Client: What is the target, and where is its site?

Consultant: It is UPF0251 protein Fbal_3118 from Ferrimonas balearica. The site combines an exposed strand with neighboring helices and loops.

Client: The target sequence is MVRPRKPRCLCANAPCSLFKPNGIPARDLPRQRLTAEEFEALSLVDAEGLNQLQAAERMGVSRQTLGNALGRARRKIAEAITQGHAIELPSEVEGA

The starting design, a 90-residue minibinder, is GFPKWVFEVEGSGKSSGFFSKAAEAASKVAEKKAKDISKEDKEKAAEEALEVARKIAKEAGKKLSEKEIILMIIIAKTFFLITLDKILNS

The predicted pose of the binder on its target:
Amino acid sequence: MVRPRKPRCLCANAPCSLFKPNGIPARDLPRQRLTAEEFEALSLVDAEGLNQLQAAERMGVSRQTLGNALGRARRKIAEAITQGHAIELPSEVEGA
Amino acid sequence: GFPKWVFEVEGSGKSSGFFSKAAEAASKVAEKKAKDISKEDKEKAAEEALEVARKIAKEAGKKLSEKEIILMIIIAKTFFLITLDKILNS
């Protein structure tokens, strides 16, 4: 059993969930942090398959606000995959 | 290839083979569709990659949290698009 790394993530409610390349400790990697808004946008559009208008309506924001959040989120994911960054999920998304 | 990815929950250190499996499957869908893809076919082919990722998530069942399942699907879509772009631009 692997003991927890030190220091722990500073997430108040739950362990931080990271997606990262294998073989490098998370603290040695640049991080892309997704905000709750960004993760929700990805979840609705890219995972669930809603179009941006539908996702914006679901989130209660303008289409432009949704598009901006989605664009930032997609860039963070693509950079993490192509450049080997860790992806940190929002720990507070449980309340969002 | 594709990178070997791990989904880490605070110091566990365990990797989830499901993320690698979903990424590989999505890349294979992109390779298959690249030969006759159009704009509308890209969106449809991406849906196919998502469906494969969802089946893998279902196979994982209780081993992955809801957030992990969502992230796996998002990553699979991203691998699909990156792979497709590489094929179409080469």

How do they meet?

Consultant: The binder's first strand lies along target Phe19 to Asn22, while its third helix rests against target Phe39, Leu42, Asp46, Ala47, Ile77 and Ile81. All structures and binding effects here are computed, not measured, and may be mistaken.

Client: Binder Phe7 packs on target Phe19, and binder Ile73 on target Ala47. Would F7D with I73H leave binding unaffected?

Consultant: No, predicted binding drops. Asp7 has no steady contact. His73 still meets Ala47, but binder Arg54 loses its hydrogen bond to that residue's backbone. Both replacements put polar groups in greasy positions, so either could be responsible.

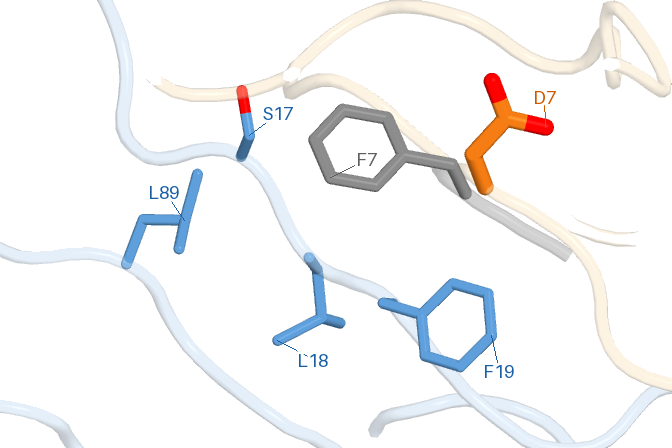
F7D near target Ser17, Leu18, Phe19 and Leu89, with the old side chain gray, the new one orange and target residues blue. Throughout, dashed lines are the polar contacts of just the one model drawn; a bond that most other predictions lack is treated as absent in the text.

Client: Binder Glu10, in a loop, only grazes target Cys16. Is binding weaker after E10D?

Consultant: No, it is predicted to be about the same, so the starting design stays. The shorter Asp10 makes no lasting contact, but there is probably little to lose.

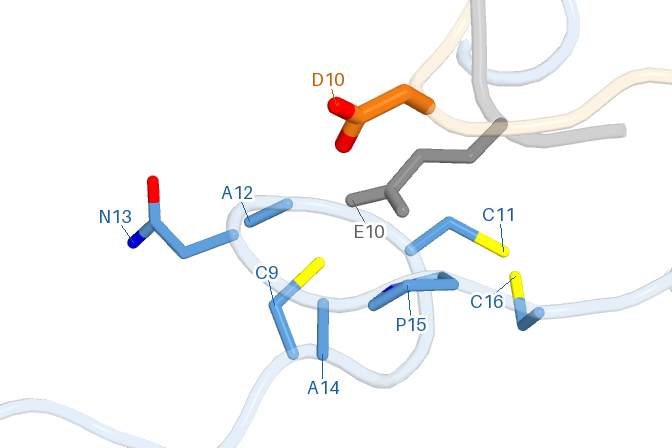
E10D beside target Pro15, Cys16 and nearby residues.

Client: Binder Ile37 is a loop residue with no steady target contact. Does I37Y lose or gain affinity?

Consultant: It gains predicted affinity, and this variant becomes the working design. Tyr37 makes no steady contact either, and binder Leu71 loses touch with target Phe19. The contacts don't explain the gain.

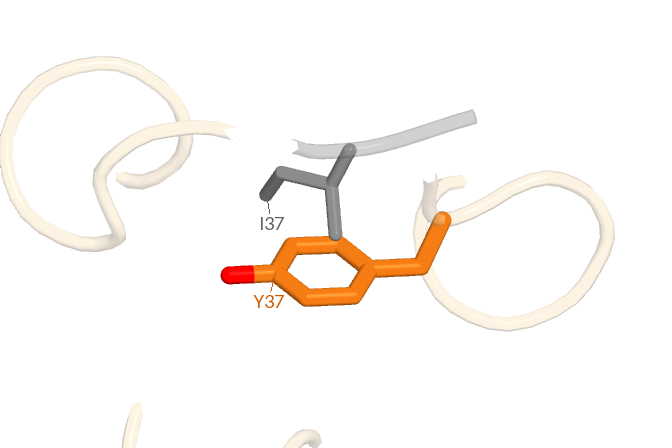
I37Y, with no target residue close enough to draw.

Client: Binder Glu43, in the second helix, forms a salt bridge with target Arg74 but sits near the like-charged target Asp46. Would E43L leave binding unchanged?

Consultant: No, modelled binding falls. Leu43 has no stable partner on the target. The lost attraction apparently outweighs the relieved repulsion.

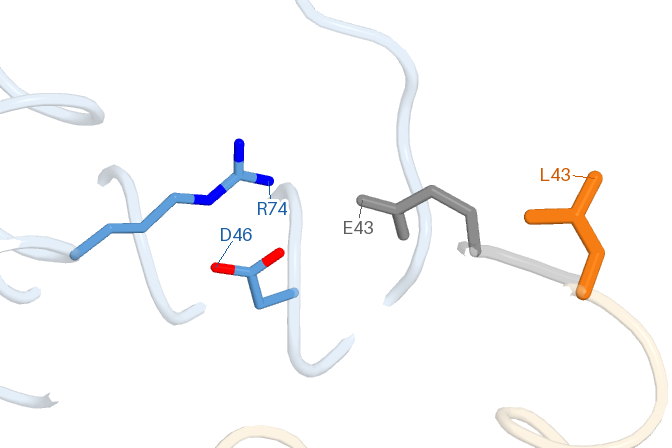
E43L near target Asp46 and Arg74.

Client: In the third helix, binder Glu66 has no steady contact, while Leu71 packs on target Phe39 and Leu89. Do E66I and L71V make a worse binder than the working design?

Consultant: Yes, the prediction is worse. Ile66 stays clear of the target, and Val71 keeps Leu89 but trades Phe39 for Phe19. Binder Trp5 and Phe7 also lose some packing on the target strand. Valine may fit this hydrophobic patch less well, though neither replacement is isolated.

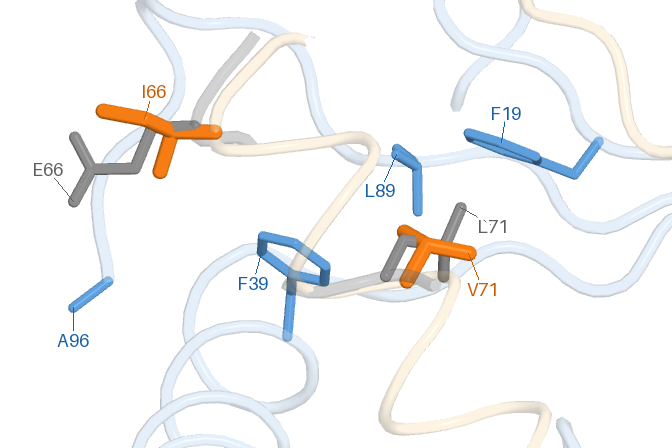
L71V and E66I, with target Phe19, Phe39, Leu89 and Ala96.

Client: Back to binder Ile73, against target Ala47. Does I73D alone gain or lose affinity?

Consultant: It loses a great deal of predicted affinity. Asp73 still touches Ala47, while binder Val6 comes away from target Lys20. A carboxylate against a methyl group, with target Asp46 nearby, is probably costly. A preference for nonpolar packing would also fit the His73 variant.

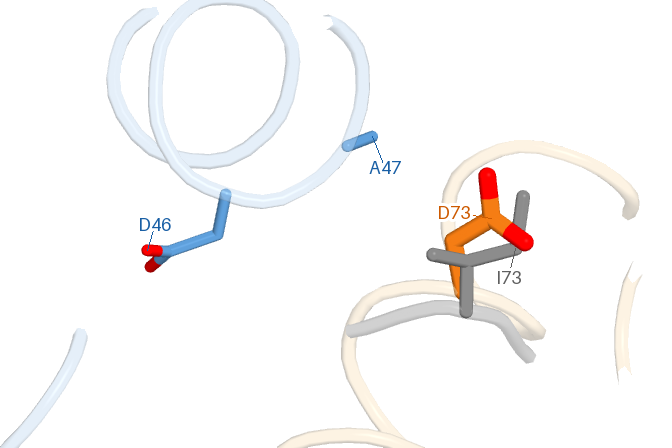
I73D beside target Asp46 and Ala47.

Client: Binder Leu50, in the second helix, just brushes target Asp46. Is binding unaffected by L50S?

Consultant: No, it is expected to weaken. Ser50 brushes Asp46 too, while binder Leu71 regains target Phe19 and binder Phe7 loses target Leu18. Leucine may support the binder's own helix packing, but the contacts offer no clear explanation.

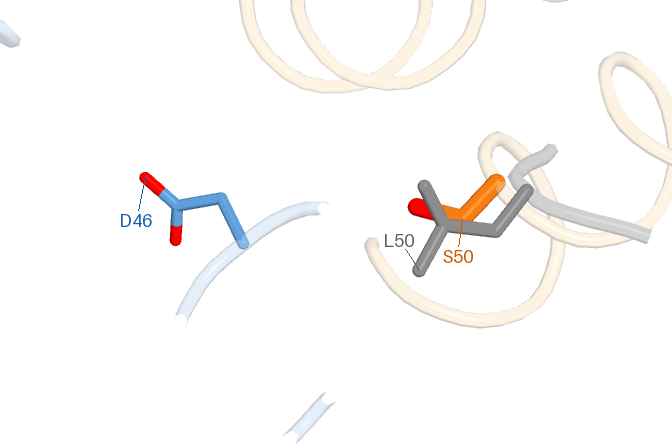
L50S near target Asp46.

Client: Binder Glu8 has a backbone hydrogen bond with target Leu18 and a salt bridge with target Lys20. Binder Leu71 rests on target Phe39 and Leu89. Is binding worse after E8R with L71Q?

Consultant: Yes, it is predicted to be far worse, and no reliable bound arrangement emerges. Arginine could repel Lys20, and glutamine brings a polar amide into a hydrophobic patch. Their shares cannot be separated.

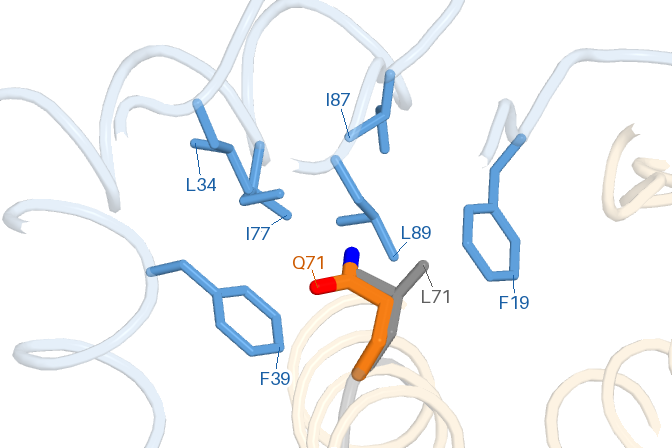
L71Q among target Phe19, Leu34, Phe39, Ile77, Ile87 and Leu89.

Client: Binder Thr78, in the third helix, packs on target Ile77 and Ile81. Which way does T78V move affinity?

Consultant: Downward, by prediction. Val78 touches the same isoleucines, so the contacts leave this unexplained. Swapping a hydroxyl for a methyl adds hydrophobicity, but apparently no useful packing.

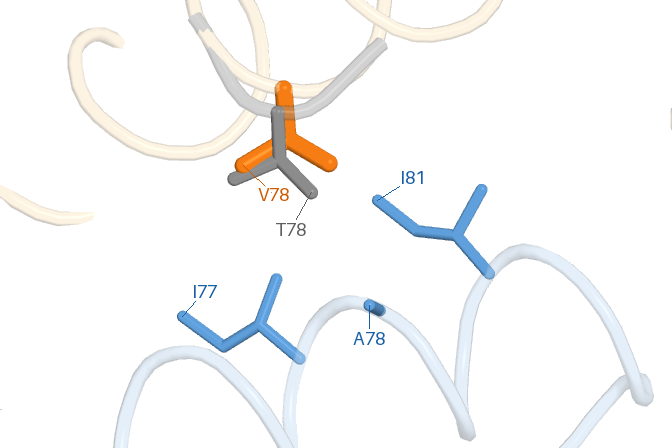
T78V against target Ile77, Ala78 and Ile81.

Client: Binder Lys4 makes a backbone hydrogen bond with target Asn22. Binder Lys77 forms a salt bridge with target Asp46, close to the like-charged target Arg74. Would K4A with K77L leave binding as it is?

Consultant: No, computed binding drops sharply, and the complex has no dependable structure. Alanine can still make backbone bonds, whereas leucine cannot pair with Asp46. That makes position 77 a suspect, without clearing position 4.

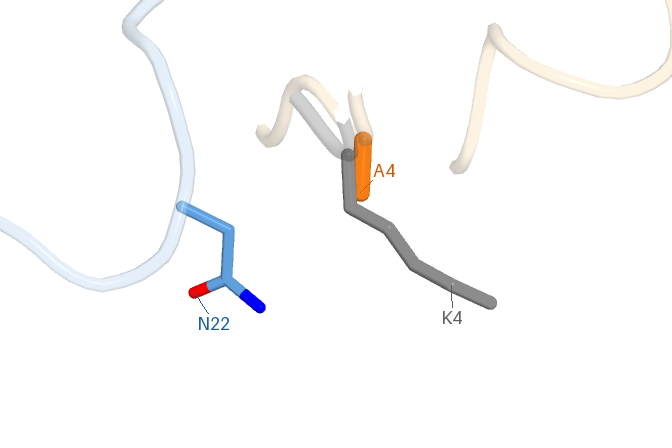
K4A beside target Asn22.

Client: Is the design a poorer binder after L50I with K77Y? Binder Leu50 skims target Asp46, the salt-bridge partner of binder Lys77.

Consultant: Yes, much poorer in the prediction, again with no trustworthy placement. Both variants lacking Lys77 fare badly, suggesting that its charge matters. However, isoleucine's branching could also disturb the second helix.

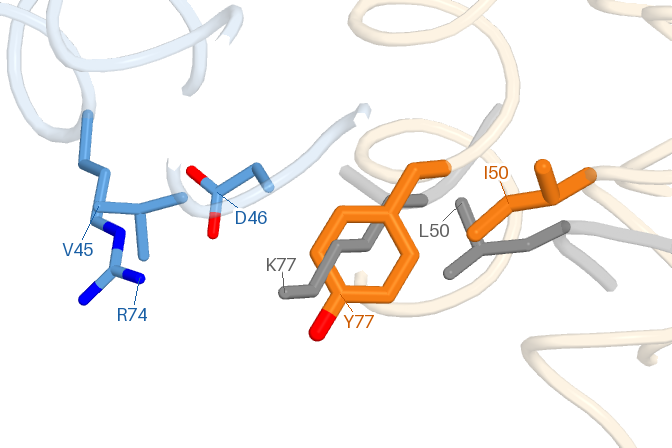
K77Y and L50I, with target Val45, Asp46 and Arg74.

Client: Binder Glu10 lightly touches target Pro15 and Cys16, and binder Glu66 has no steady contact. Do E10F and E66V gain or lose affinity?

Consultant: Neither, as modelled, so they aren't carried forward. Phe10 packs on target Leu18 and Lys20 and bonds to the Leu18 backbone, while Val66 stays uninvolved. Binder Lys4 loses its bond to target Asn22, and binder Trp5 loses some packing. The strand seems to slide, exchanging old contacts for new.

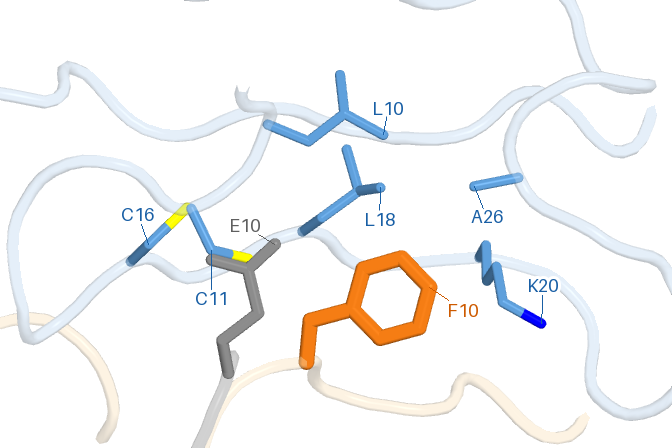
E10F near target Cys16, Leu18 and Lys20, with the old binder overlaid on the new pose.

Client: Binder Glu8 pairs with the backbone of target Leu18 and the charge of target Lys20. Would E8G leave binding unaffected?

Consultant: Yes, predicted binding is essentially unaffected, and the working design stands. Gly8 bonds to the Lys20 backbone instead, while binder Lys4 and Val6 lose their backbone bonds. The strand appears to find another alignment, so this salt bridge looks dispensable.

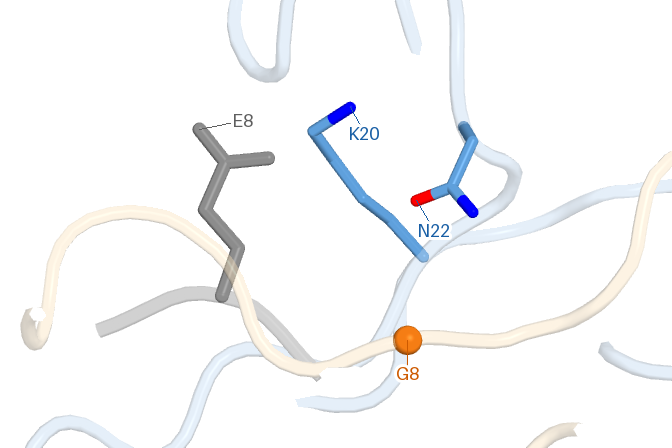
E8G near target Lys20 and Asn22, with the old binder overlaid on the new pose.

Client: Binder Phe7 packs on target Ser17, Leu18, Phe19 and Leu89, and binder Thr78 on target Ile77 and Ile81. Is binding worse after F7V with T78F?

Consultant: No, it is predicted to be better, and this becomes the working design. Val7 keeps only Phe19, while Phe78 lies against target Arg74, Ile77 and Ala78. Binder Pro3 gains a hydrogen bond to target Asn22, and binder Glu68 one to target Ser17. The ring may fill space that threonine and valine cannot, and Val7 may let the strand settle, but the credit belongs to the pair.

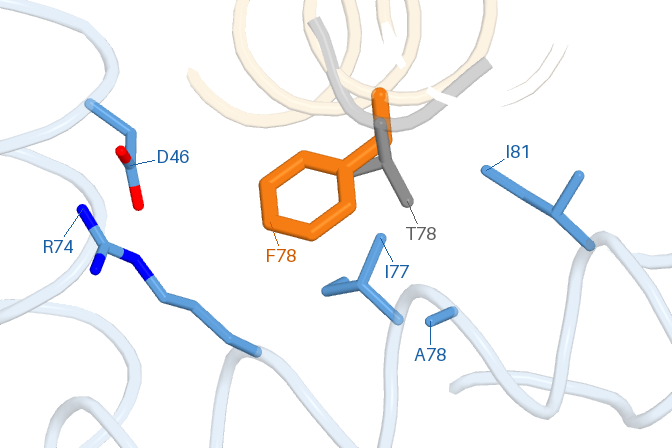
T78F among target Asp46, Arg74, Ile77, Ala78 and Ile81.

Client: Binder Lys4 bonds through its backbone to target Asn22. Does K4N gain or lose affinity?

Consultant: Predicted affinity falls. Asn4 keeps that bond, but neighboring Pro3 loses its own to Asn22. The side chain may influence how this loop sits.

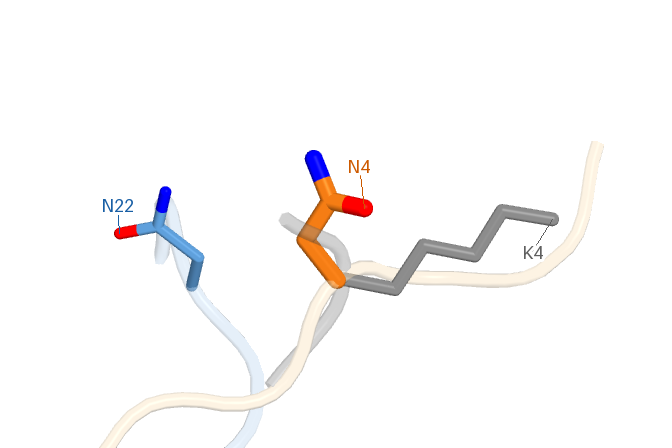
K4N beside target Asn22.

Client: Binder Leu71 now packs on target Leu89, and binder Phe79 on target Ile81. Would L71M with F79M leave binding unchanged?

Consultant: No, modelled binding declines. Met71 touches target Phe19, Leu34, Phe39, Ile77, Ile87 and Leu89, and Met79 keeps Ile81, but binder Pro3 loses its bond to target Asn22. Flexible methionines may cost more to hold in place, and either could be at fault. Wider contact need not mean a better fit.

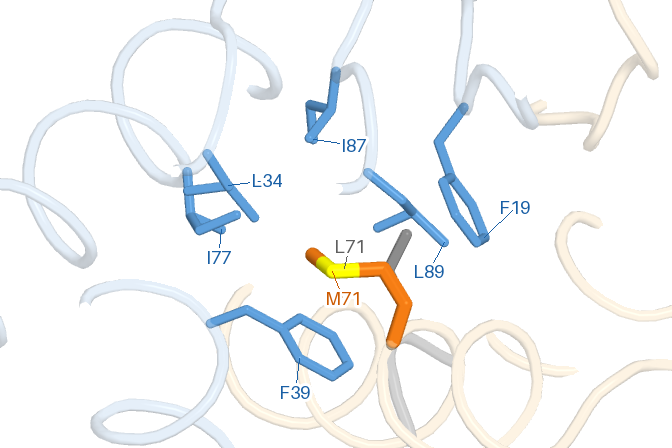
L71M among target Phe19, Leu34, Phe39, Ile77, Ile87 and Leu89.

Client: Which design is best overall?

Consultant: The one carrying F7V, I37Y and T78F, predicted to bind far better than the start, with a confidently modelled interface. Its sequence is GFPKWVVEVEGSGKSSGFFSKAAEAASKVAEKKAKDYSKEDKEKAAEEALEVARKIAKEAGKKLSEKEIILMIIIAKFFFLITLDKILNS

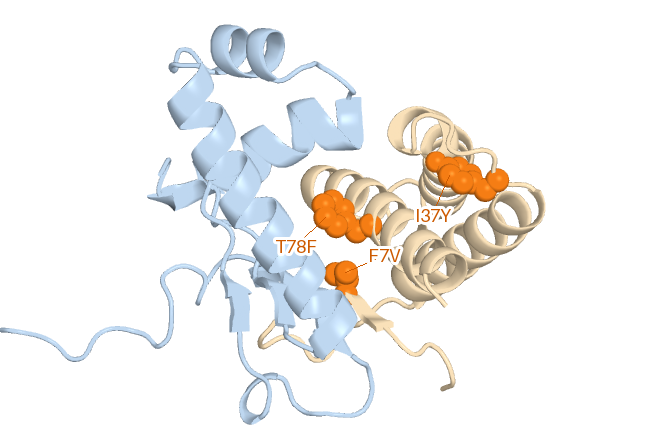
The final complex, with the target pale blue, the binder pale orange and side chains that differ from the start as orange spheres.

Client: What does this target want from a binder?

Consultant: The predictions favor a strand pairing through its backbone with target Cys16 to Asn22, with binder Trp5 and Val7 covering target Phe19. Alongside it, they favor a hydrophobic helix face: binder Ile70, Leu71, Ile73, Ile74, Ile75, Phe79 and Ile82, plus an aromatic Phe78, supported only in combination with Val7.

They also favor acidic binder Glu43 near target Arg74 and, less directly, basic binder Lys77 opposite target Asp46. Binder Lys4, Tyr37 and Leu50 are worth keeping despite little side-chain contact, while positions 8 and 10 tolerate some change. Avoid aspartate at 73 and valine at 78, and be wary of polar residues at 7 or 71 and of removing the charge at 77.